The target is an MmcQ/YjbR family DNA-binding protein from Actinomycetes, possibly a single domain of it. The binder is a nanobody of 120 residues, and both chains are numbered sequentially, without an antibody numbering scheme.

Target sequence: MKSGKKLQKAARKEAEKLPGVQVAHPFGPDYETYQVAGKIFLLLARVPRESAGQGIDENLRGKRALILKSDPLDAETLRGKYPEIGPGYHMNKKHWLTVVNGESIKKKLVQELVVDSYRLVVETLPKAEQPGKHS

Starting nanobody: DVQLVESGGGLVQPGGSLRLSCAASGDNVSIENSGWYRQAPGKQRELVATITRGGEAWYADSVKGRFTISRDNAKNTVYLQMNSLRPEDTAVYYCNALLEVNGEDLENYWGQGTLVTVSS

Backbone model:
């Protein structure tokens, strides 16, 4: 994908299809949170330019990004395969990824990462709070 | 129990100063991004200032040069130093923060609000 805006638009569109999703802009219009039952599964933001103790790859800094939850083993594989994918810059790098735009990042991969993050978060919820399993 | 607790509001004369605090409490929590909102009577809630985990700040034009946001990561606390206060700064001030909980989950919390009254 050629731009961070297109990257974020693809992630936003996929997230909006998922059941029980709530959206907020707690820190300005360029900082969007996508939540299910109060837990974030997708964050649209810019990667900080500062690297003090954060372990942020130089090639990711200042770019529009997706921050997503991932299984730790899958996360390790994804970071090894895609130069555009780094560890989550805010917190525990084991469970979170940072994704920026680039030639290797296709729309289908973005959609899969959003759905996988959502699923991982939903699985942590009490069954009564899980959306989409009612009929 | 994870929560945000605000303090530091009160009554002050125009030109005065106040320092608001917002502390995150609970086991294994840390503040990622955070900010202050305010809501004056009869008005919509507005974003006043934000600060990233790395200390990068943003300010609304109405408060630039008068307000300073800062953080103390060791205390899980965010501060809003408010100087040269004006009657139009009168509002309930709310802390909002993205918290990392138990090293895994990201959750967004609001404080209960602290009242700032600027009156001569």
């Amino acid at each position: 994908m050629k731009s961070g805006k297109k990257l974020q638009k693809a992630a936003r569109k996929e997230a909006e299809k998922l059941p029980g999703v709530q959206v907020a802009h707690p820190f300005g219009p360029d900082y969007e949170t996508y939540q299910v039952a109060g837990k974030i599964f997708l964050l649209l933001a810019r990667v900080p330019r500062e690297s003090a103790g954060q372990g942020i790859d130089e090639n990711l800094r200042g770019k529009r990004a997706l921050i997503l939850k991932s299984d730790p083993l899958d996360a390790e594989t994804l970071r090894g395969k895609y130069p555009e994918i780094g560890p989550g810059y805010h917190m525990n790098k084991k469970h979170w990824l940072t994704v920026v735009n680039g030639e290797s990042i296709k729309k289908k991969l973005v959609q899969e990462l959003v759905v996988d993050s959502y699923r991982l978060v939903v699985e942590t919820l009490p069954k009564a709070e899980q959306p989409g399993k009612h009929s | 129990d994870v929560q945000l607790v605000e303090s530091g509001g009160g009554l002050v004369q125009p030109g005065g100063s106040l320092r608001l605090s917002c502390a995150a409490s609970g086991d294994n929590v840390s503040i990622e991004n955070s900010g202050w909102y305010r809501q004056a009577p009869g008005k919509q809630r507005e974003l006043v200032a934000t600060i990233t985990r790395g200390g990068e700040a943003w300010y609304a034009d109405s408060v630039k040069g008068r307000f300073t946001i800062s953080r103390d990561n060791a205390k899980n606390t965010v501060y809003l130093q408010m100087n040269s206060l004006r009657p139009e700064d009168t509002a309930v001030y709310y802390c909002n923060a993205l918290l990392e909980v138990n090293g895994e989950d990201l959750e967004n919390y609001w404080g209960q609000g602290t009242l700032v009254t600027v009156s001569s």

The site spans strands and loops. Target P26, F27 and Y31 form a largely nonpolar patch, met by binder N33, Y37, L47, T50 and L98. Beside it, the binder's CDR3 sets L106 against target I40, M91 and W96, while acidic side chains pair with target K39 and K69.

All structures and outcomes here are computed predictions; none comes from an experiment. Each step makes one or two swaps in the parent, the best design so far, and is judged against it.

## Step 1: E32Q and G55R

Binder E32, in CDR1, rests against target H90 and hydrogen-bonds to it, while G55 in CDR2 has no steady partner. With both swapped, predicted affinity is about unchanged, and the parent stays. Q32 only grazes target H90 and M91, and R55 brushes target E50. The lost hydrogen bond may be worth little, unless the swaps offset each other.

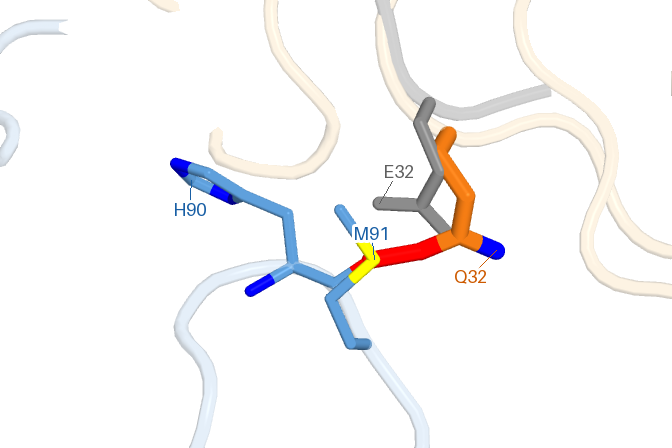
E32Q near target H90 and M91, with the old side chain gray, the new one orange and target residues blue. In every panel, a dashed line is a polar contact in that particular model; only those that persist from model to model count as bonds in the text.

## Step 2: D105Y and L106W

In CDR3, D105 forms salt bridges with target K39 and K69. Its neighbor L106 lies against target I40, M91 and W96 and shares a backbone hydrogen bond with I40. Predicted affinity decreases sharply when both become aromatic, and the pair is dropped. The variant cannot be placed reliably on the target. Lost charge pairing, crowding or both could be responsible.

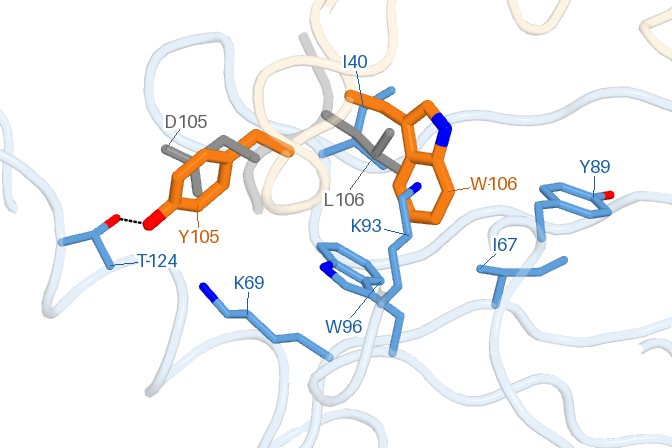
L106W and D105Y, with target residues including I40, K69 and W96.

## Step 3: L106N

This swap changes binder L106 alone, offering target I40, M91 and W96 a polar amide of similar size. The result is a large decrease in predicted affinity, so leucine stays. No dependable pose emerges, but asparagine probably suits this greasy surface poorly: burying an amide is costly without hydrogen-bond partners.

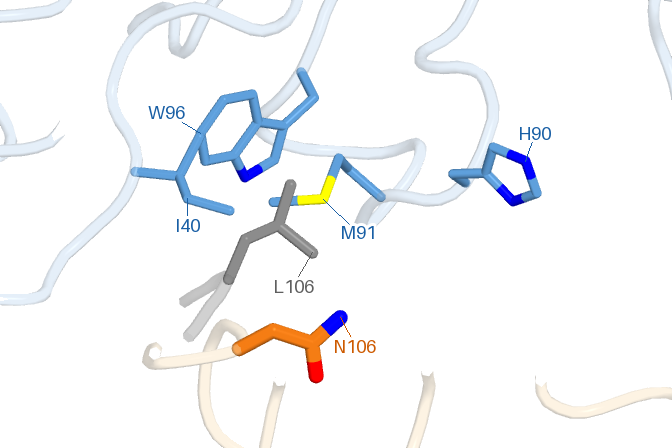
L106N beside target I40, H90, M91 and W96.

## Step 4: L98A

Binder L98, early in CDR3, touches target F27, Y31 and I40. Trimming it to alanine decreases predicted affinity greatly, and the swap is discarded. A98 reaches only F27. A methyl group seems too short to fill the space between the target's aromatic rings and I40.

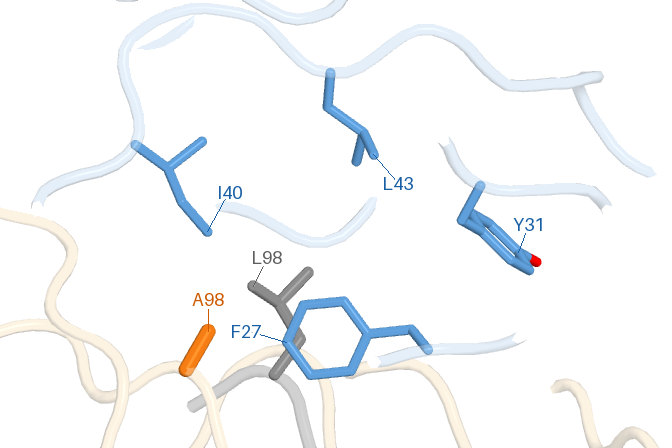
L98A among target F27, Y31, I40 and L43.

## Step 5: N96R and L98Y

Binder N96 in CDR3, which lightly touches target P26 and F27, becomes arginine, while tyrosine replaces L98 against target F27, Y31 and I40. Predicted affinity decreases steeply, and neither is kept. The binding pose is uncertain. The larger side chains may overfill this space, though their separate effects are unknown.

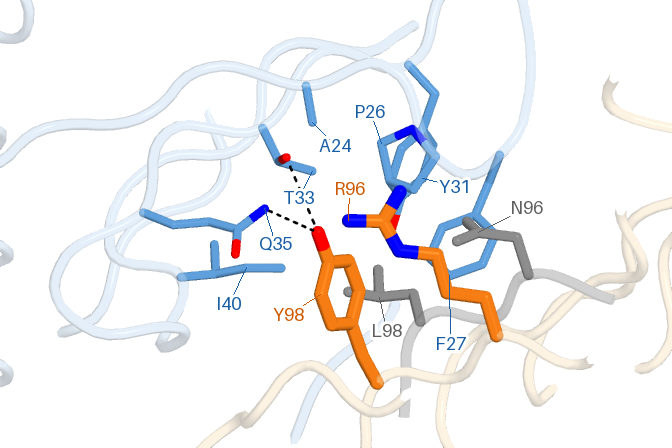
L98Y and N96R, with target residues including P26, F27, Y31 and I40.

## Step 6: G35T

Binder G35, at the end of CDR1, makes only glancing contact with target F27. Threonine here brings a large decrease in predicted affinity, and glycine is retained. There is no trustworthy pose to inspect. Plausibly, the absence of a side chain leaves room for the F27 ring or for the binder's own packing.

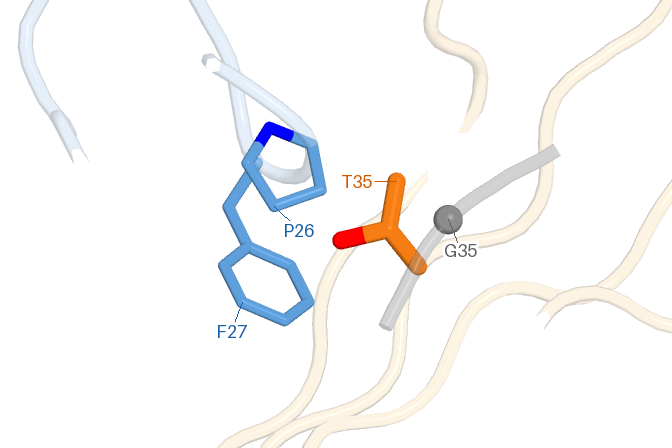
G35T next to target P26 and F27.

## Step 7: L98I

The binder leucine touching target F27, Y31 and I40 is swapped for its isomer, which branches closer to the backbone. Predicted affinity increases, and L98I enters the parent. I98 touches the same residues, while binder N33 loses its hydrogen bond to target Y31. These contacts do not explain the gain; a closer fit of shape is one possibility.

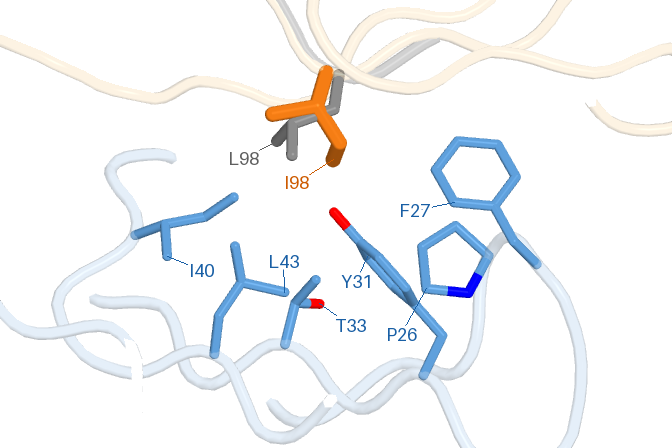
L98I, with target residues including F27, Y31 and I40.

## Step 8: N33Y

Binder N33 in CDR1 now leans on target F27 and Y31 without a hydrogen bond. With tyrosine in its place, predicted affinity decreases, so the parent stands. Y33 keeps those contacts, reaches target L43 and Y89 and hydrogen-bonds to Y89, while binder E32 picks up a hydrogen bond to target H90. The added contacts do not account for the loss, though fitting the ring may impose strain.

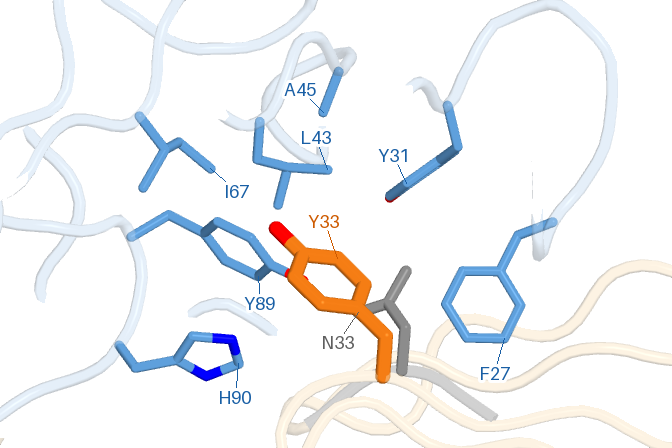
N33Y, with target residues including F27, Y31, L43 and Y89.

## Step 9: E104Q

Binder E104 in CDR3 touches target H95, forms a salt bridge with target K69 and bonds through its backbone to target W96. Removing its charge leaves predicted affinity essentially level, and the parent is unchanged. Q104 loses K69 but keeps the other contacts, and binder L106 gains contact with target M91. This salt bridge appears dispensable, perhaps because binder D105 also pairs with K69.

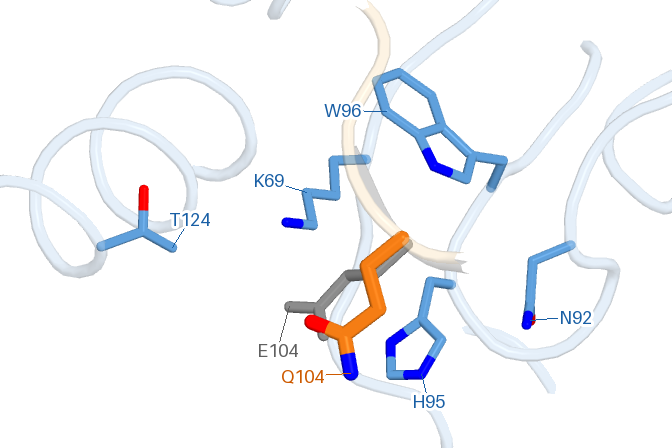
E104Q, with target residues including K69, H95 and W96.

## Step 10: N33D

Binder N33, against target F27 and Y31, becomes an acid of nearly the same shape. An increase in predicted affinity follows, and N33D is carried forward with L98I. D33 keeps both contacts and hydrogen-bonds to Y31, while binder T52 and E56 settle against target P48. A carboxylate likely accepts the tyrosine's hydroxyl hydrogen more strongly than an amide does, and the CDR2 contacts may also help.

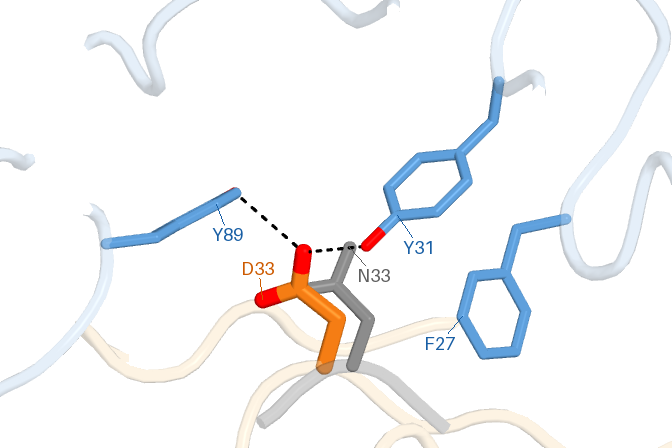
N33D beside target F27, Y31 and Y89.

## Step 11: E56R

In CDR2, E56 lies on target P48 and hydrogen-bonds to the backbone of target R49. Reversing its charge decreases predicted affinity, so glutamate remains. R56 touches target E50 instead; binder T52 loses its packing against target P48, as does binder D105 against target K39. Arginine apparently cannot replace glutamate's hold on this loop.

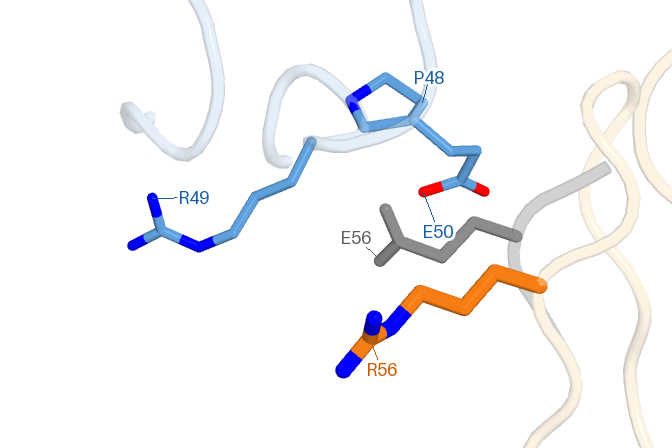
E56R near target P48, R49 and E50.

## Step 12: G35R and E100K

Both swaps introduce positive charge, at binder G35, which skims target F27, and at E100 in CDR3, which touches target H90. Predicted affinity decreases heavily, and the pair is set aside. The model finds no reliable pose. Given step 6, arginine at position 35 could be enough to cause this, but E100K may contribute too.

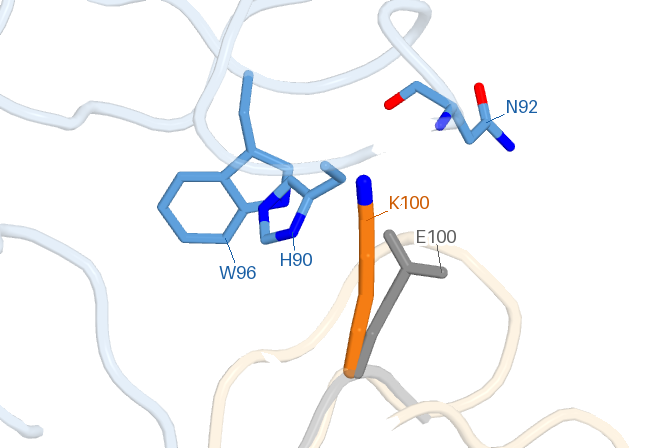
E100K laid onto the parent's pose, with target H90, N92 and W96.

## Step 13: S34R and N96H

Binder S34 in CDR1 scarcely meets target F27, whereas binder N96 sits against that ring. Swapping both produces a large decrease in predicted affinity, and the parent holds. R34 still only grazes F27, H96 contacts target P26 and F27, and binder N108 gains a hydrogen bond to target Q35. However, binder T52 and E107 lose their packing against target P48 and K39, respectively. Extra bulk may shift the binder, though neither swap can be singled out.

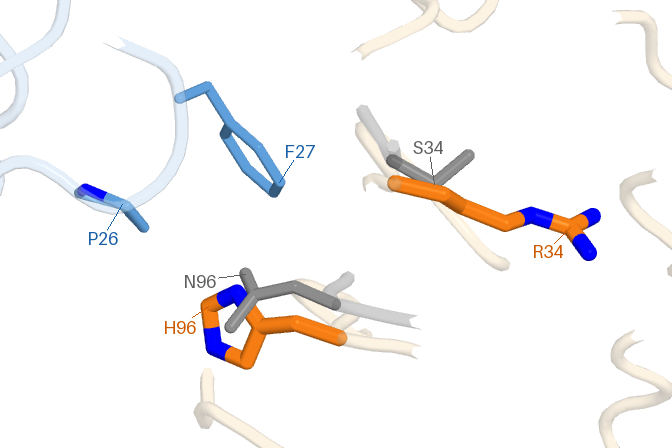
N96H and S34R with target P26 and F27.

## Step 14: D33T

Binder D33 touches target F27 and Y31 and hydrogen-bonds to the latter. With the neutral, branched threonine, predicted affinity decreases sharply, so aspartate stays. T33 makes the same contacts, hydrogen bond included, and binder L106 loses contact with target H90. That hardly explains so large a change, suggesting that aspartate's charge or shape matters beyond the bond itself.

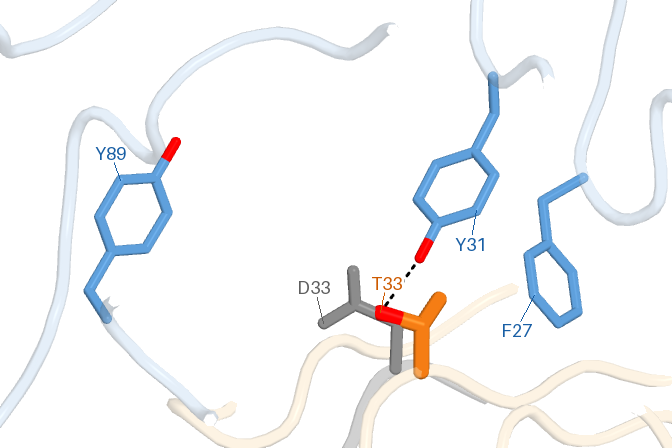
D33T beside target F27, Y31 and Y89.

## Step 15: T52R and N108L

T52 in CDR2 rests on target P48, and N108 in CDR3 has only faint contact with target P26, Q35 and I40. Together the swaps increase predicted affinity, and both join the parent. R52 lies against target P48 and Y89 and hydrogen-bonds to the backbone of target R46. L108 packs against P26, whose backbone gains a hydrogen bond from binder N96. Arginine's reach and leucine's nonpolar surface are both plausible contributors, but neither is tested alone.

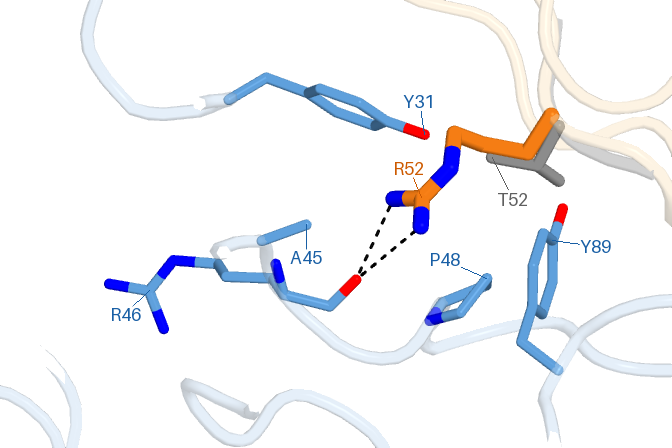
T52R, with target residues including R46, P48 and Y89.

## Step 16: G54S

Binder G54 in CDR2 makes a backbone hydrogen bond to target Y89. Predicted affinity holds about steady with serine, which is not adopted. S54 gives up that bond and touches target P48, possibly an even trade.

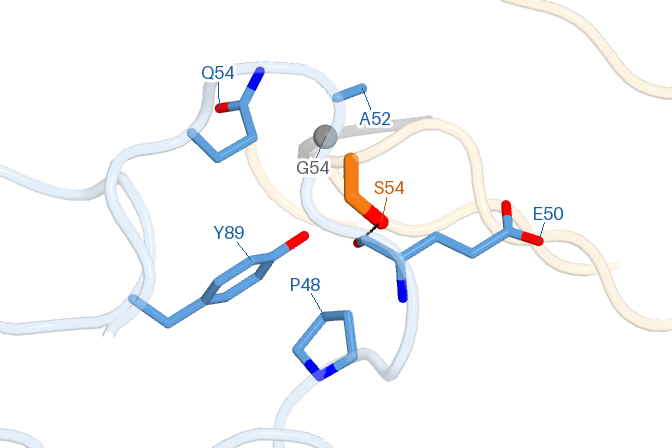
G54S, with target residues including P48 and Y89.

## Step 17: S34I and L106Y

Binder S34 just brushes target F27, while binder L106 now sits against target I40, H90 and W96. This pair of swaps decreases predicted affinity and is left behind. I34 remains marginal. Y106 keeps the backbone bond to I40, touches target I40, M91 and W96, and hydrogen-bonds to the backbone of target N92. Binder E107 gains a salt bridge with target K39, but binder E32 loses packing against H90, and binder R53 against target Y89 and M91. The larger ring may displace that target loop, although S34I could share responsibility.

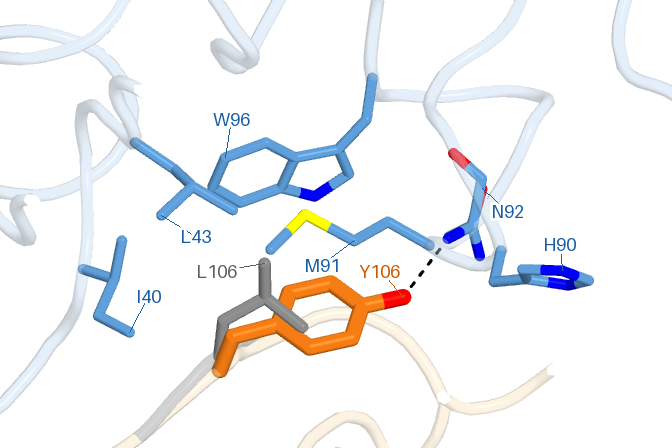
L106Y, with target residues including I40, M91, N92 and W96.

## Step 18: G54A and E107R

Binder G54 bonds through its backbone to target Y89, and E107 in CDR3 lies along target K39. There is no appreciable change in predicted affinity, so the parent is kept. A54 exchanges the Y89 bond for contact with target Q54. R107 touches target G38 and K39 and hydrogen-bonds to the G38 backbone, but brings its positive charge close to K39. Gains and costs may cancel.

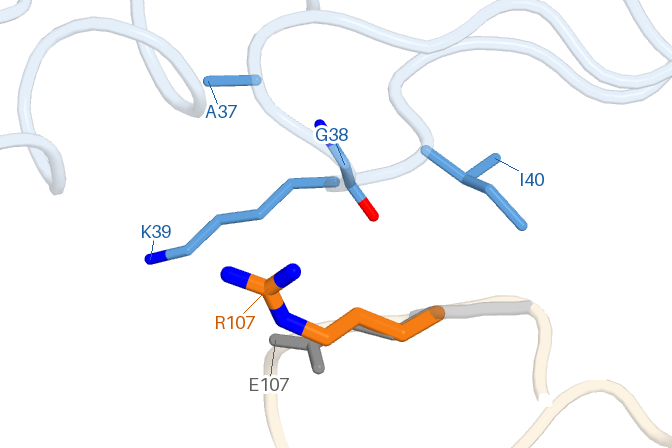
E107R near target A37, G38, K39 and I40.

## The final design

The best design is that of step 15, carrying N33D, T52R, L98I and N108L. Its predicted affinity shows a large increase over the start, and its interface is modelled with confidence.

Final nanobody: DVQLVESGGGLVQPGGSLRLSCAASGDNVSIEDSGWYRQAPGKQRELVATIRRGGEAWYADSVKGRFTISRDNAKNTVYLQMNSLRPEDTAVYYCNAILEVNGEDLELYWGQGTLVTVSS

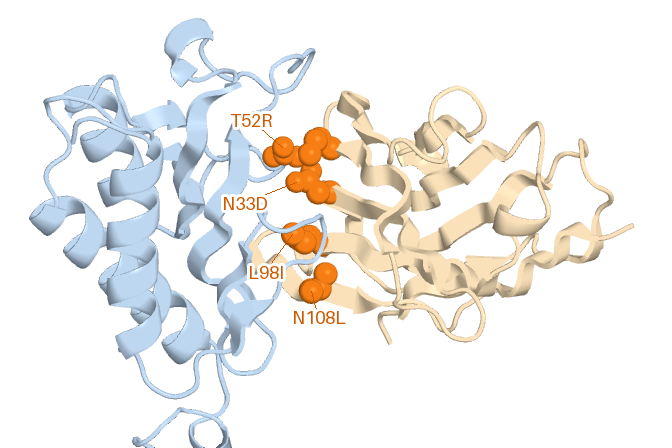
The final complex, with the target pale blue, the binder pale orange and side chains that differ from the start as orange spheres.

## What this target wants

The predictions favor medium-sized aliphatic side chains at the center of the interface. Binder position 98 does best with isoleucine against target F27, Y31 and I40, and position 106 with leucine against target I40 and W96. Nearby, they favor glycine at binder position 35 and aspartate at 33, which in the final model hydrogen-bonds to target Y31 and Y89. Binder Y37, L47 and T50 also contact the target loop around P26 and F27, but are never varied.

Around this center, the predictions favor binder R52 and L108, as a pair, and E56 against the target loop at P48. Binder D105 keeps its salt bridges to target K39 and K69, though its own contribution is not isolated. Binder positions 54 and 104 appear tolerant, as do 32, 55 and 107 in the pairs tried.

For higher predicted affinity, the changes to avoid in the binder are shrinking 98, putting a small polar residue at 106, adding bulk at 35, placing tyrosine or threonine at 33 and reversing the charge at 56. Paired swaps that enlarge 34, 96, 98 or 106 also fare poorly, even when they add contacts, so a close fit appears to count for more than extra touching surface.